Client: The target is a PilZ domain-containing protein from Desulfocurvibacter africanus: MVVGKERRRAYRISVPELRVRVAGYEYDFKAWDLSILGIGFMYGANPFRLAQILRLDLLEHSGIIVSGVDAIVSRMGAGVVGCAFLRLQASQQSAVEALVLRMQAEHIAQTGA

My starting design is a 67-residue minibinder: EEFLEEFLEAMRDDFGDLSKDDIKKIMKAFIKWLRKNGLHMTRKEFREFFRDDAGFDDDEIEDWLDD

How does it sit?

Consultant: Every structure and binding outcome here is a computational prediction, and none has been measured. The binder's first helix lies against target Leu37, Ser74, Arg75 and Leu86. Its second helix covers target Leu50, Ala51, Ile53, Asp70, Leu86 and Arg87. Binder Leu18, in the connecting loop, also rests on target Leu50.

Client: Briefly, what does Phe30Leu + Ala54Glu do to binding?

Consultant: Phe30, in the second helix, rests on target Leu86; Ala54, in the third, has no consistent contact. The prediction is no effect, so the starting design remains the incumbent. Leu30 only grazes Leu86 and Glu54 stays clear. Binder Phe3 now meets Leu86, perhaps compensating.

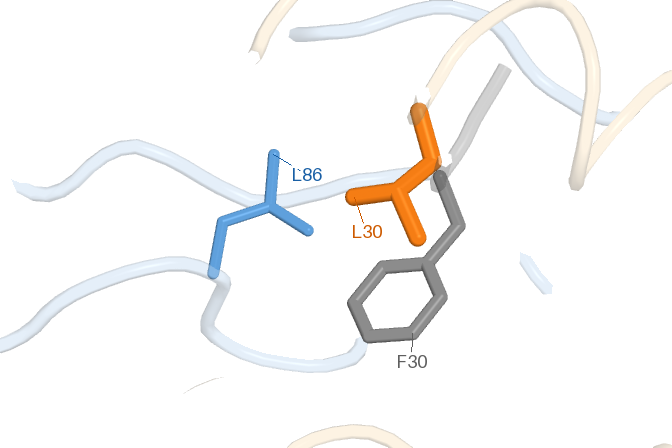
Phe30Leu beside target Leu86, with the old side chain gray, the new one orange and target residues blue. Only one of the repeated predictions is pictured each time, with dashes for its possible hydrogen bonds; the text counts only contacts that most of the models share.

Client: Would Leu18Trp count as affinity maturation?

Consultant: It replaces the loop leucine on target Leu50, and it sharply erodes predicted affinity. Trp18 lies against target Ser74 instead, while binder Met11 and Asp14 stop packing there. The bulky ring probably crowds its neighbors while abandoning a hydrophobic partner.

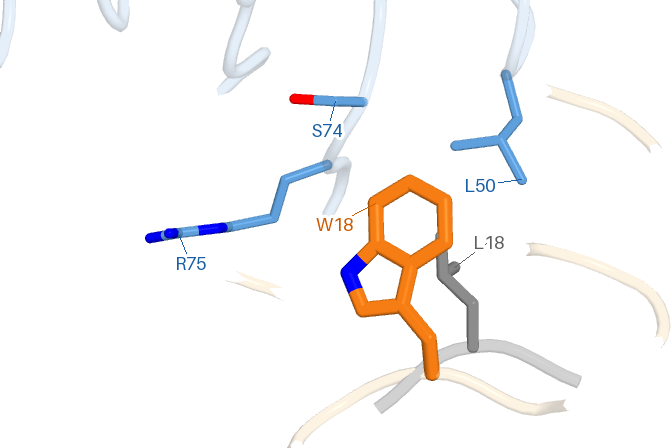
Leu18Trp with target Leu50, Ser74 and Arg75.

Client: Would ordering Glu6Asn + Asp22Glu + Lys25Ala give me a better binder?

Consultant: Glu6, in the first helix, touches target Leu37; in the second, Asp22 touches target Leu50 and Lys25 brushes target Ala51. Yes, this candidate is predicted to bind better and becomes the incumbent. Asn6 only skims Leu37, positions 22 and 25 keep their contacts, and binder Ile26 gains target Ile72. Closer hydrophobic packing may help, but no single mutation can take the credit.

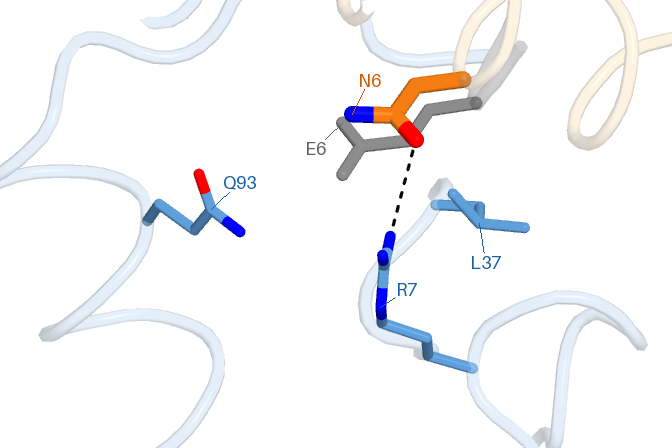
Glu6Asn with target Arg7, Leu37 and Gln93.

Client: Should I prioritize Leu39Ile?

Consultant: Leu39, in a loop, leans on target Arg87. There is no particular reason to, as predicted binding is unchanged. Ile39 keeps that contact, as suits a similarly sized hydrocarbon.

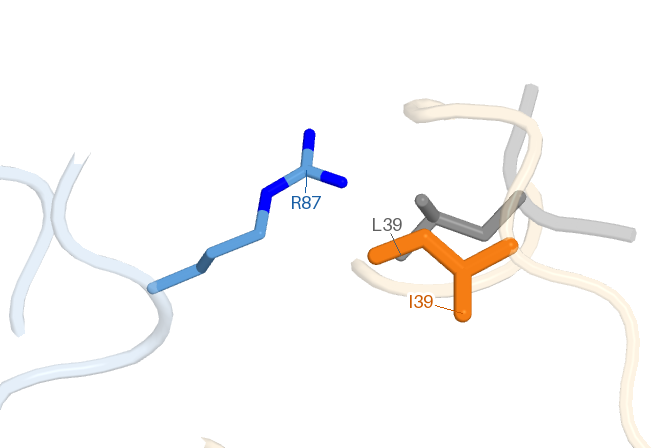
Leu39Ile beside target Arg87.

Client: What is the effect of Phe3Val + Met11Ile + Ala54Gly?

Consultant: In the first helix, Phe3 touches target Arg87 and Met11 touches target Ser74 and Ala84; Ala54 has no lasting partner. Neutral, by prediction, so the incumbent stays. Val3 still reaches Arg87, Ile11 only grazes its partners and Gly54 stays clear. Some looser packing seems tolerable.

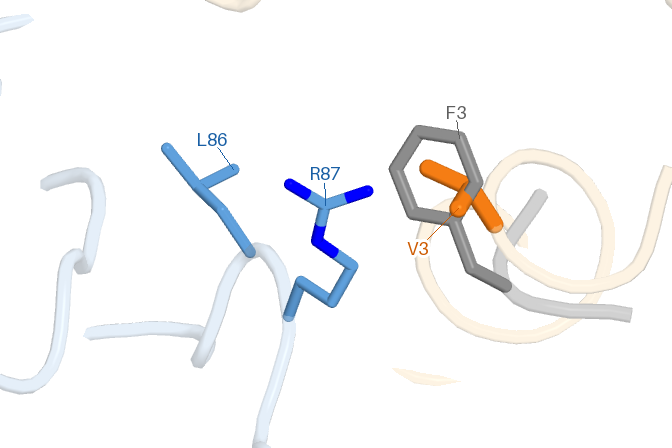
Phe3Val with target Leu86 and Arg87.

Client: How does Asp14His + Ile26Leu affect binding?

Consultant: Asp14, in the first helix, hydrogen-bonds to target Ser74 and forms a salt bridge with target Arg75. Ile26 contacts target Leu50, Ala51 and Ile72. The pair impairs predicted binding. His14 merely packs against Ser74, and Leu26 trades Leu50 for Ser74. Losing the charge pair is a plausible cause, though either mutation could contribute.

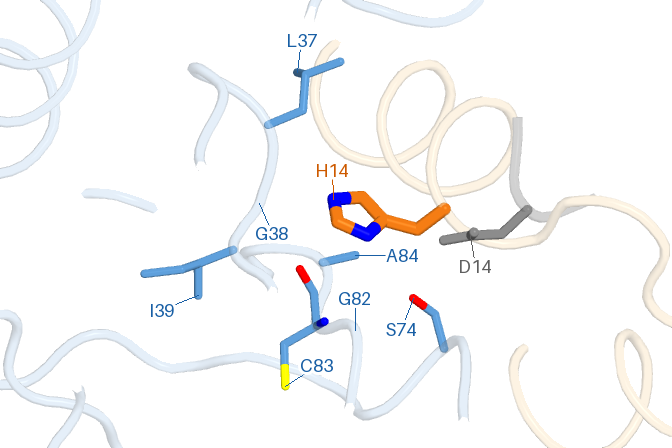
Asp14His, with the old binder overlaid on the new pose, near target Leu37, Ser74 and Ala84.

Client: Does Phe3Leu + Asp14Asn mature affinity?

Consultant: Phe3 lies on target Arg87, and Asp14 engages target Ser74 and Arg75. No, computed affinity declines. Leu3 adds target Leu86, and Asn14 keeps the Ser74 hydrogen bond but cannot form the salt bridge. Binder Met11 also loses its contacts. Both Asp14 replacements suggest that the negative charge matters, although neither comes alone.

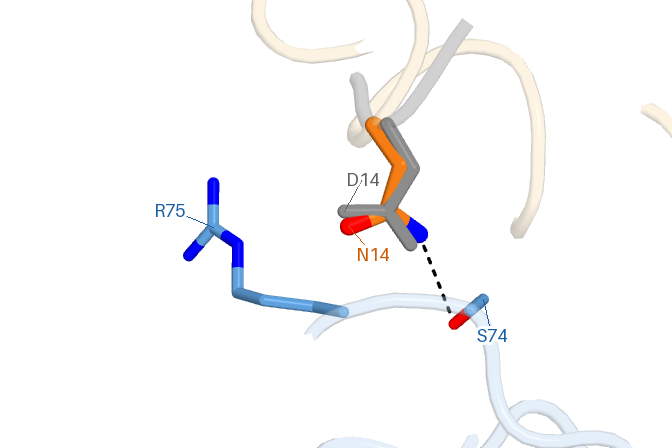
Asp14Asn with target Ser74 and Arg75.

Client: Would I get a better binder by ordering Glu22Gln + Ile26Met?

Consultant: Both residues touch target Leu50, and Ile26 also meets target Ala51 and Ile72. No, expect a worse binder. Gln22 keeps Leu50, while Met26 extends to target Val73 and Ser74. Binder Met11 loses target Ala84, and binder Ala29 loses Ala51. The longer side chain may gain reach at its neighbors' expense.

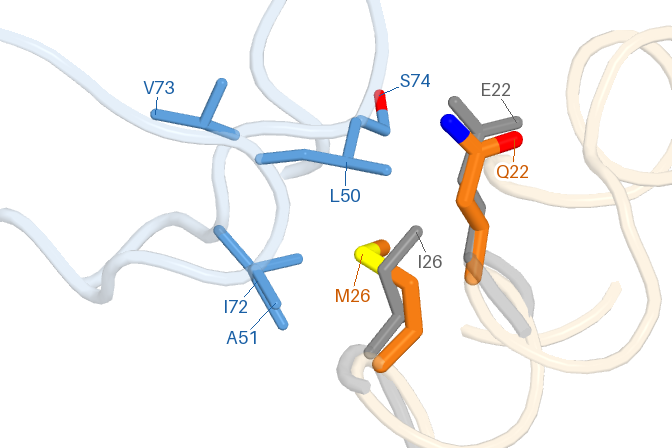
Ile26Met and Glu22Gln with target Leu50, Ala51, Ile72, Val73 and Ser74.

Client: Does Ile26Val deserve priority?

Consultant: Ile26 spans target Leu50, Ala51 and Ile72. Not particularly; modelled binding holds level, and isoleucine stays. Val26 keeps only the first two contacts, so reaching Ile72 seems dispensable. A compact, beta-branched side chain apparently suffices.

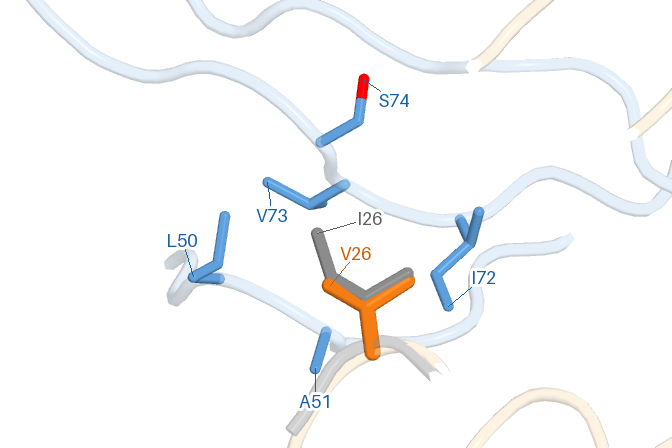
Ile26Val with target Leu50, Ala51, Ile72, Val73 and Ser74.

Client: What is the verdict on Phe3Gln + Leu18Met + Glu22Gly?

Consultant: Phe3 touches target Arg87, while Leu18 and Glu22 share target Leu50. The prediction is negative, strongly so. Gln3 adds a hydrogen bond to the backbone of target Leu88, but Met18 moves to target Ser74 and Gly22 hardly reaches Leu50. Binder Trp33 also loses its hydrogen bond to target Asp70. Uncovering Leu50 may be costly, and glycine may destabilize the helix.

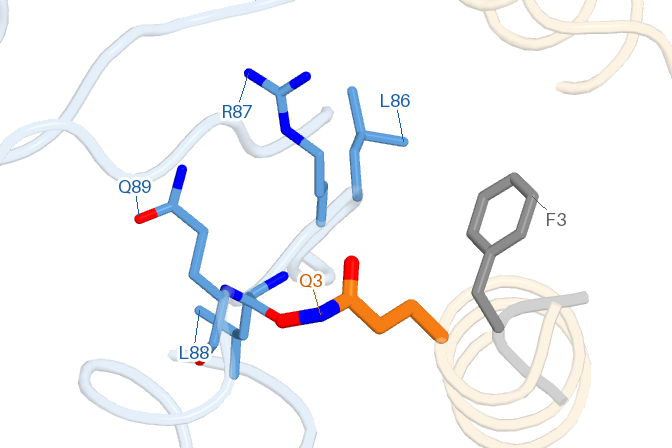
Phe3Gln with target Leu86, Arg87, Leu88 and Gln89.

Client: Briefly, Glu1Ser and binding?

Consultant: Glu1, at the binder's N-terminus, has no stable target contact. The mutation improves predicted binding and joins the incumbent. Ser1 has no stable contact either, so the contacts do not explain the gain.

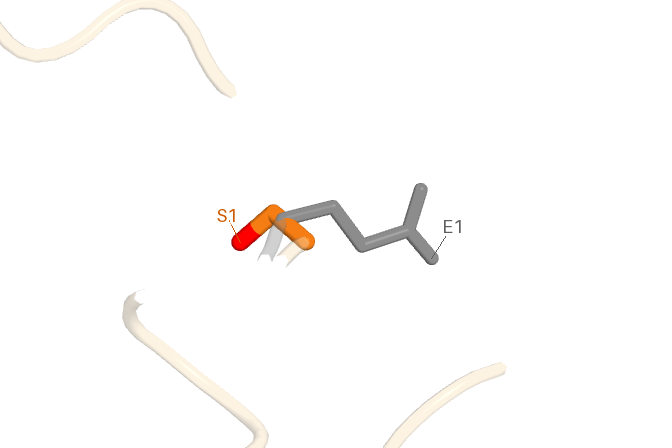
Glu1Ser, with no target residue close enough to draw.

Client: Is Gly16Tyr + Ile26Met + Trp33Arg an affinity-maturing change?

Consultant: Gly16, in the first helix, has no regular partner, and Ile26 sits on target Leu50 and Ala51. Trp33, in the second helix, contacts target Ile53, Leu86 and Arg87 and hydrogen-bonds to target Asp70. No, predicted affinity falls steeply. The pose is too uncertain to assign new contacts. Losing the broad tryptophan ring beside positively charged Arg87 could be responsible, but the other mutations may share the blame.

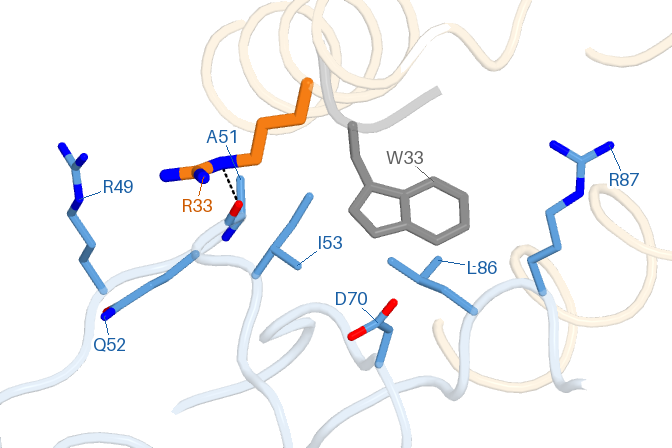
Trp33Arg with target residues including Ile53, Asp70, Leu86 and Arg87.

Client: Would ordering Phe3Val + Leu39Ile improve on what I have?

Consultant: Both residues lean on target Arg87. Yes, the prediction is a better binder, and it becomes the incumbent. Val3 has no steady contact, and Ile39 just brushes Arg87. Each mutation appears in an earlier neutral candidate, so the combination or the background may matter; the contacts offer no clear reason.

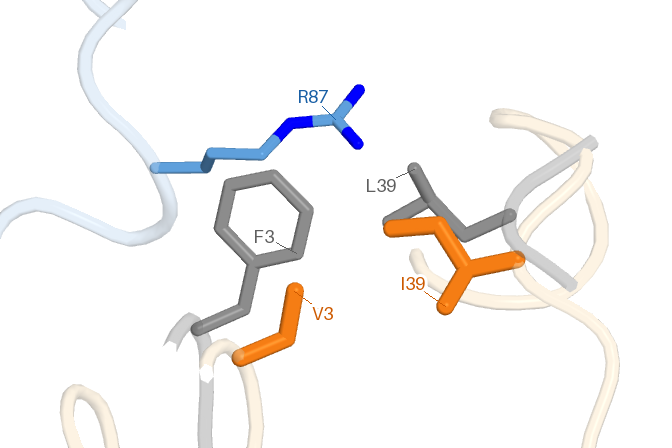
Leu39Ile and Phe3Val beside target Arg87.

Client: Should Glu9Arg + Asp13Glu be high on my list?

Consultant: In the first helix, Glu9 touches target Leu37 and Asp13 forms a salt bridge with target Arg9. There is no special reason, since computed binding is about equal, and the incumbent stands. The binder's new Arg9 keeps Leu37, Glu13 pairs with target Arg12 instead, and binder Asp17 loses its bridge to target Arg75. These charge pairs seem adaptable.

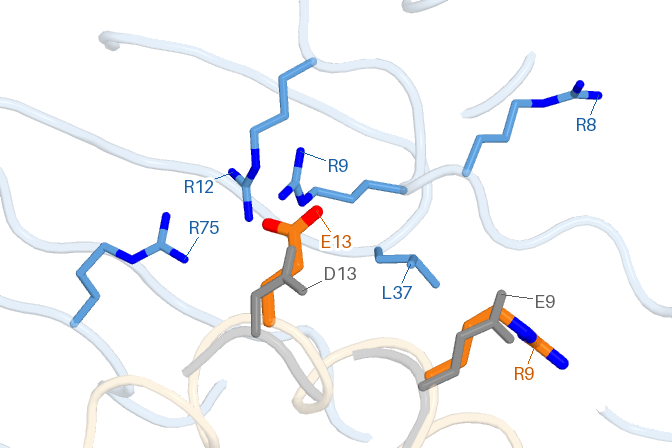
Asp13Glu and Glu9Arg with target Arg8, Arg9, Arg12, Leu37 and Arg75.

Client: How does Leu18Phe affect binding?

Consultant: Leu18 rests on target Leu50. Negative, according to the prediction. Phe18 keeps Leu50 and adds target Ser74. Every replacement here reaches Ser74 and belongs to a poorer candidate, suggesting that leucine's size and shape matter beyond simply touching Leu50.

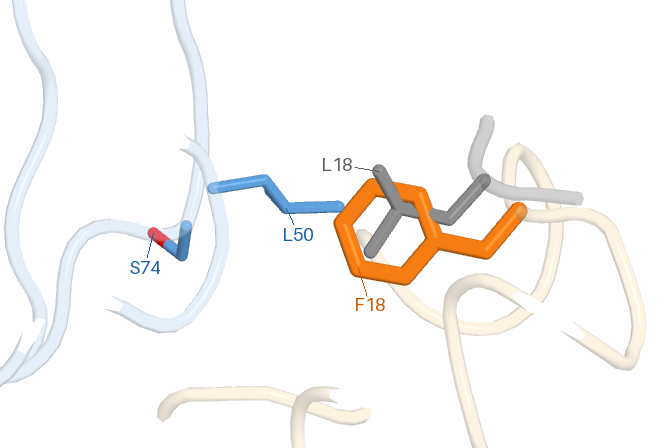
Leu18Phe with target Leu50 and Ser74.

Client: And briefly, binding with Val3Trp + Glu22Tyr + Ala25Met?

Consultant: Val3 has no consistent contact, Glu22 touches target Leu50 and Ala25 grazes target Ala51. The set severely impairs predicted binding. Trp3 reaches target Leu86 and Arg87, Tyr22 keeps Leu50 and Met25 presses on Ala51. However, binder Leu18 loses Leu50, and binder Trp33 loses its hydrogen bond to target Asp70. The added bulk probably disturbs the fit.

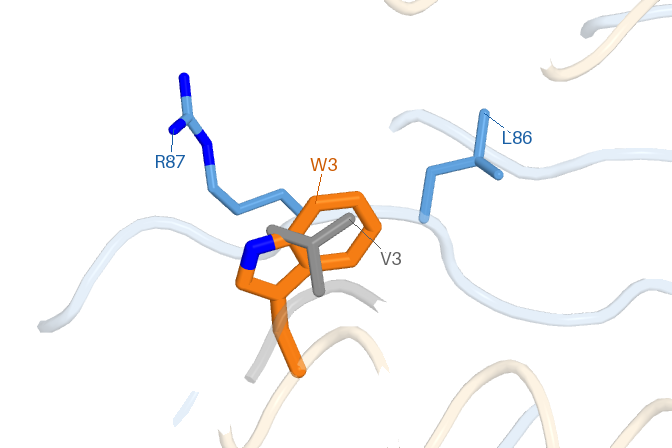
Val3Trp, with the old binder overlaid on the new pose, beside target Leu86 and Arg87.

Client: Which design is best overall?

Consultant: The incumbent, carrying Glu1Ser + Phe3Val + Glu6Asn + Asp22Glu + Lys25Ala + Leu39Ile. It is predicted to bind far better than the starting design, with a confidently modelled interface.

Its sequence is: SEVLENFLEAMRDDFGDLSKDEIKAIMKAFIKWLRKNGIHMTRKEFREFFRDDAGFDDDEIEDWLDD

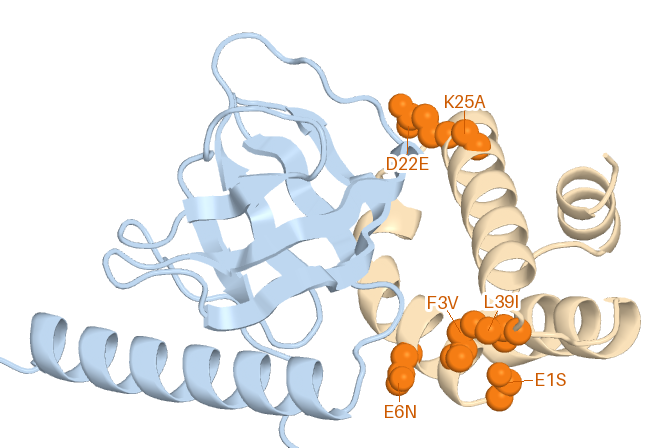
The final complex, with the target pale blue, the binder pale orange and side chains that differ from the start as orange spheres.

Client: What does this target want from a binder?

Consultant: The predictions favor an acidic residue at binder position 14, facing target Ser74 and Arg75, and leucine at 18 against target Leu50. They favor compact isoleucine or valine at 26, over target Leu50 and Ala51, and keeping Trp33, which spans target Ile53, Leu86 and Arg87 and hydrogen-bonds to target Asp70. Only the preferences at 18 and 26 have support from single mutations. Binder Phe7 and Phe30 supply hydrophobic cover for target Leu86, though position 30 appears to tolerate leucine.

They argue against aromatics at 18, removing the charge at 14, and adding bulk at 3, 22 and 25 together. Extra contacts that displace existing ones tend to accompany weaker predicted binding.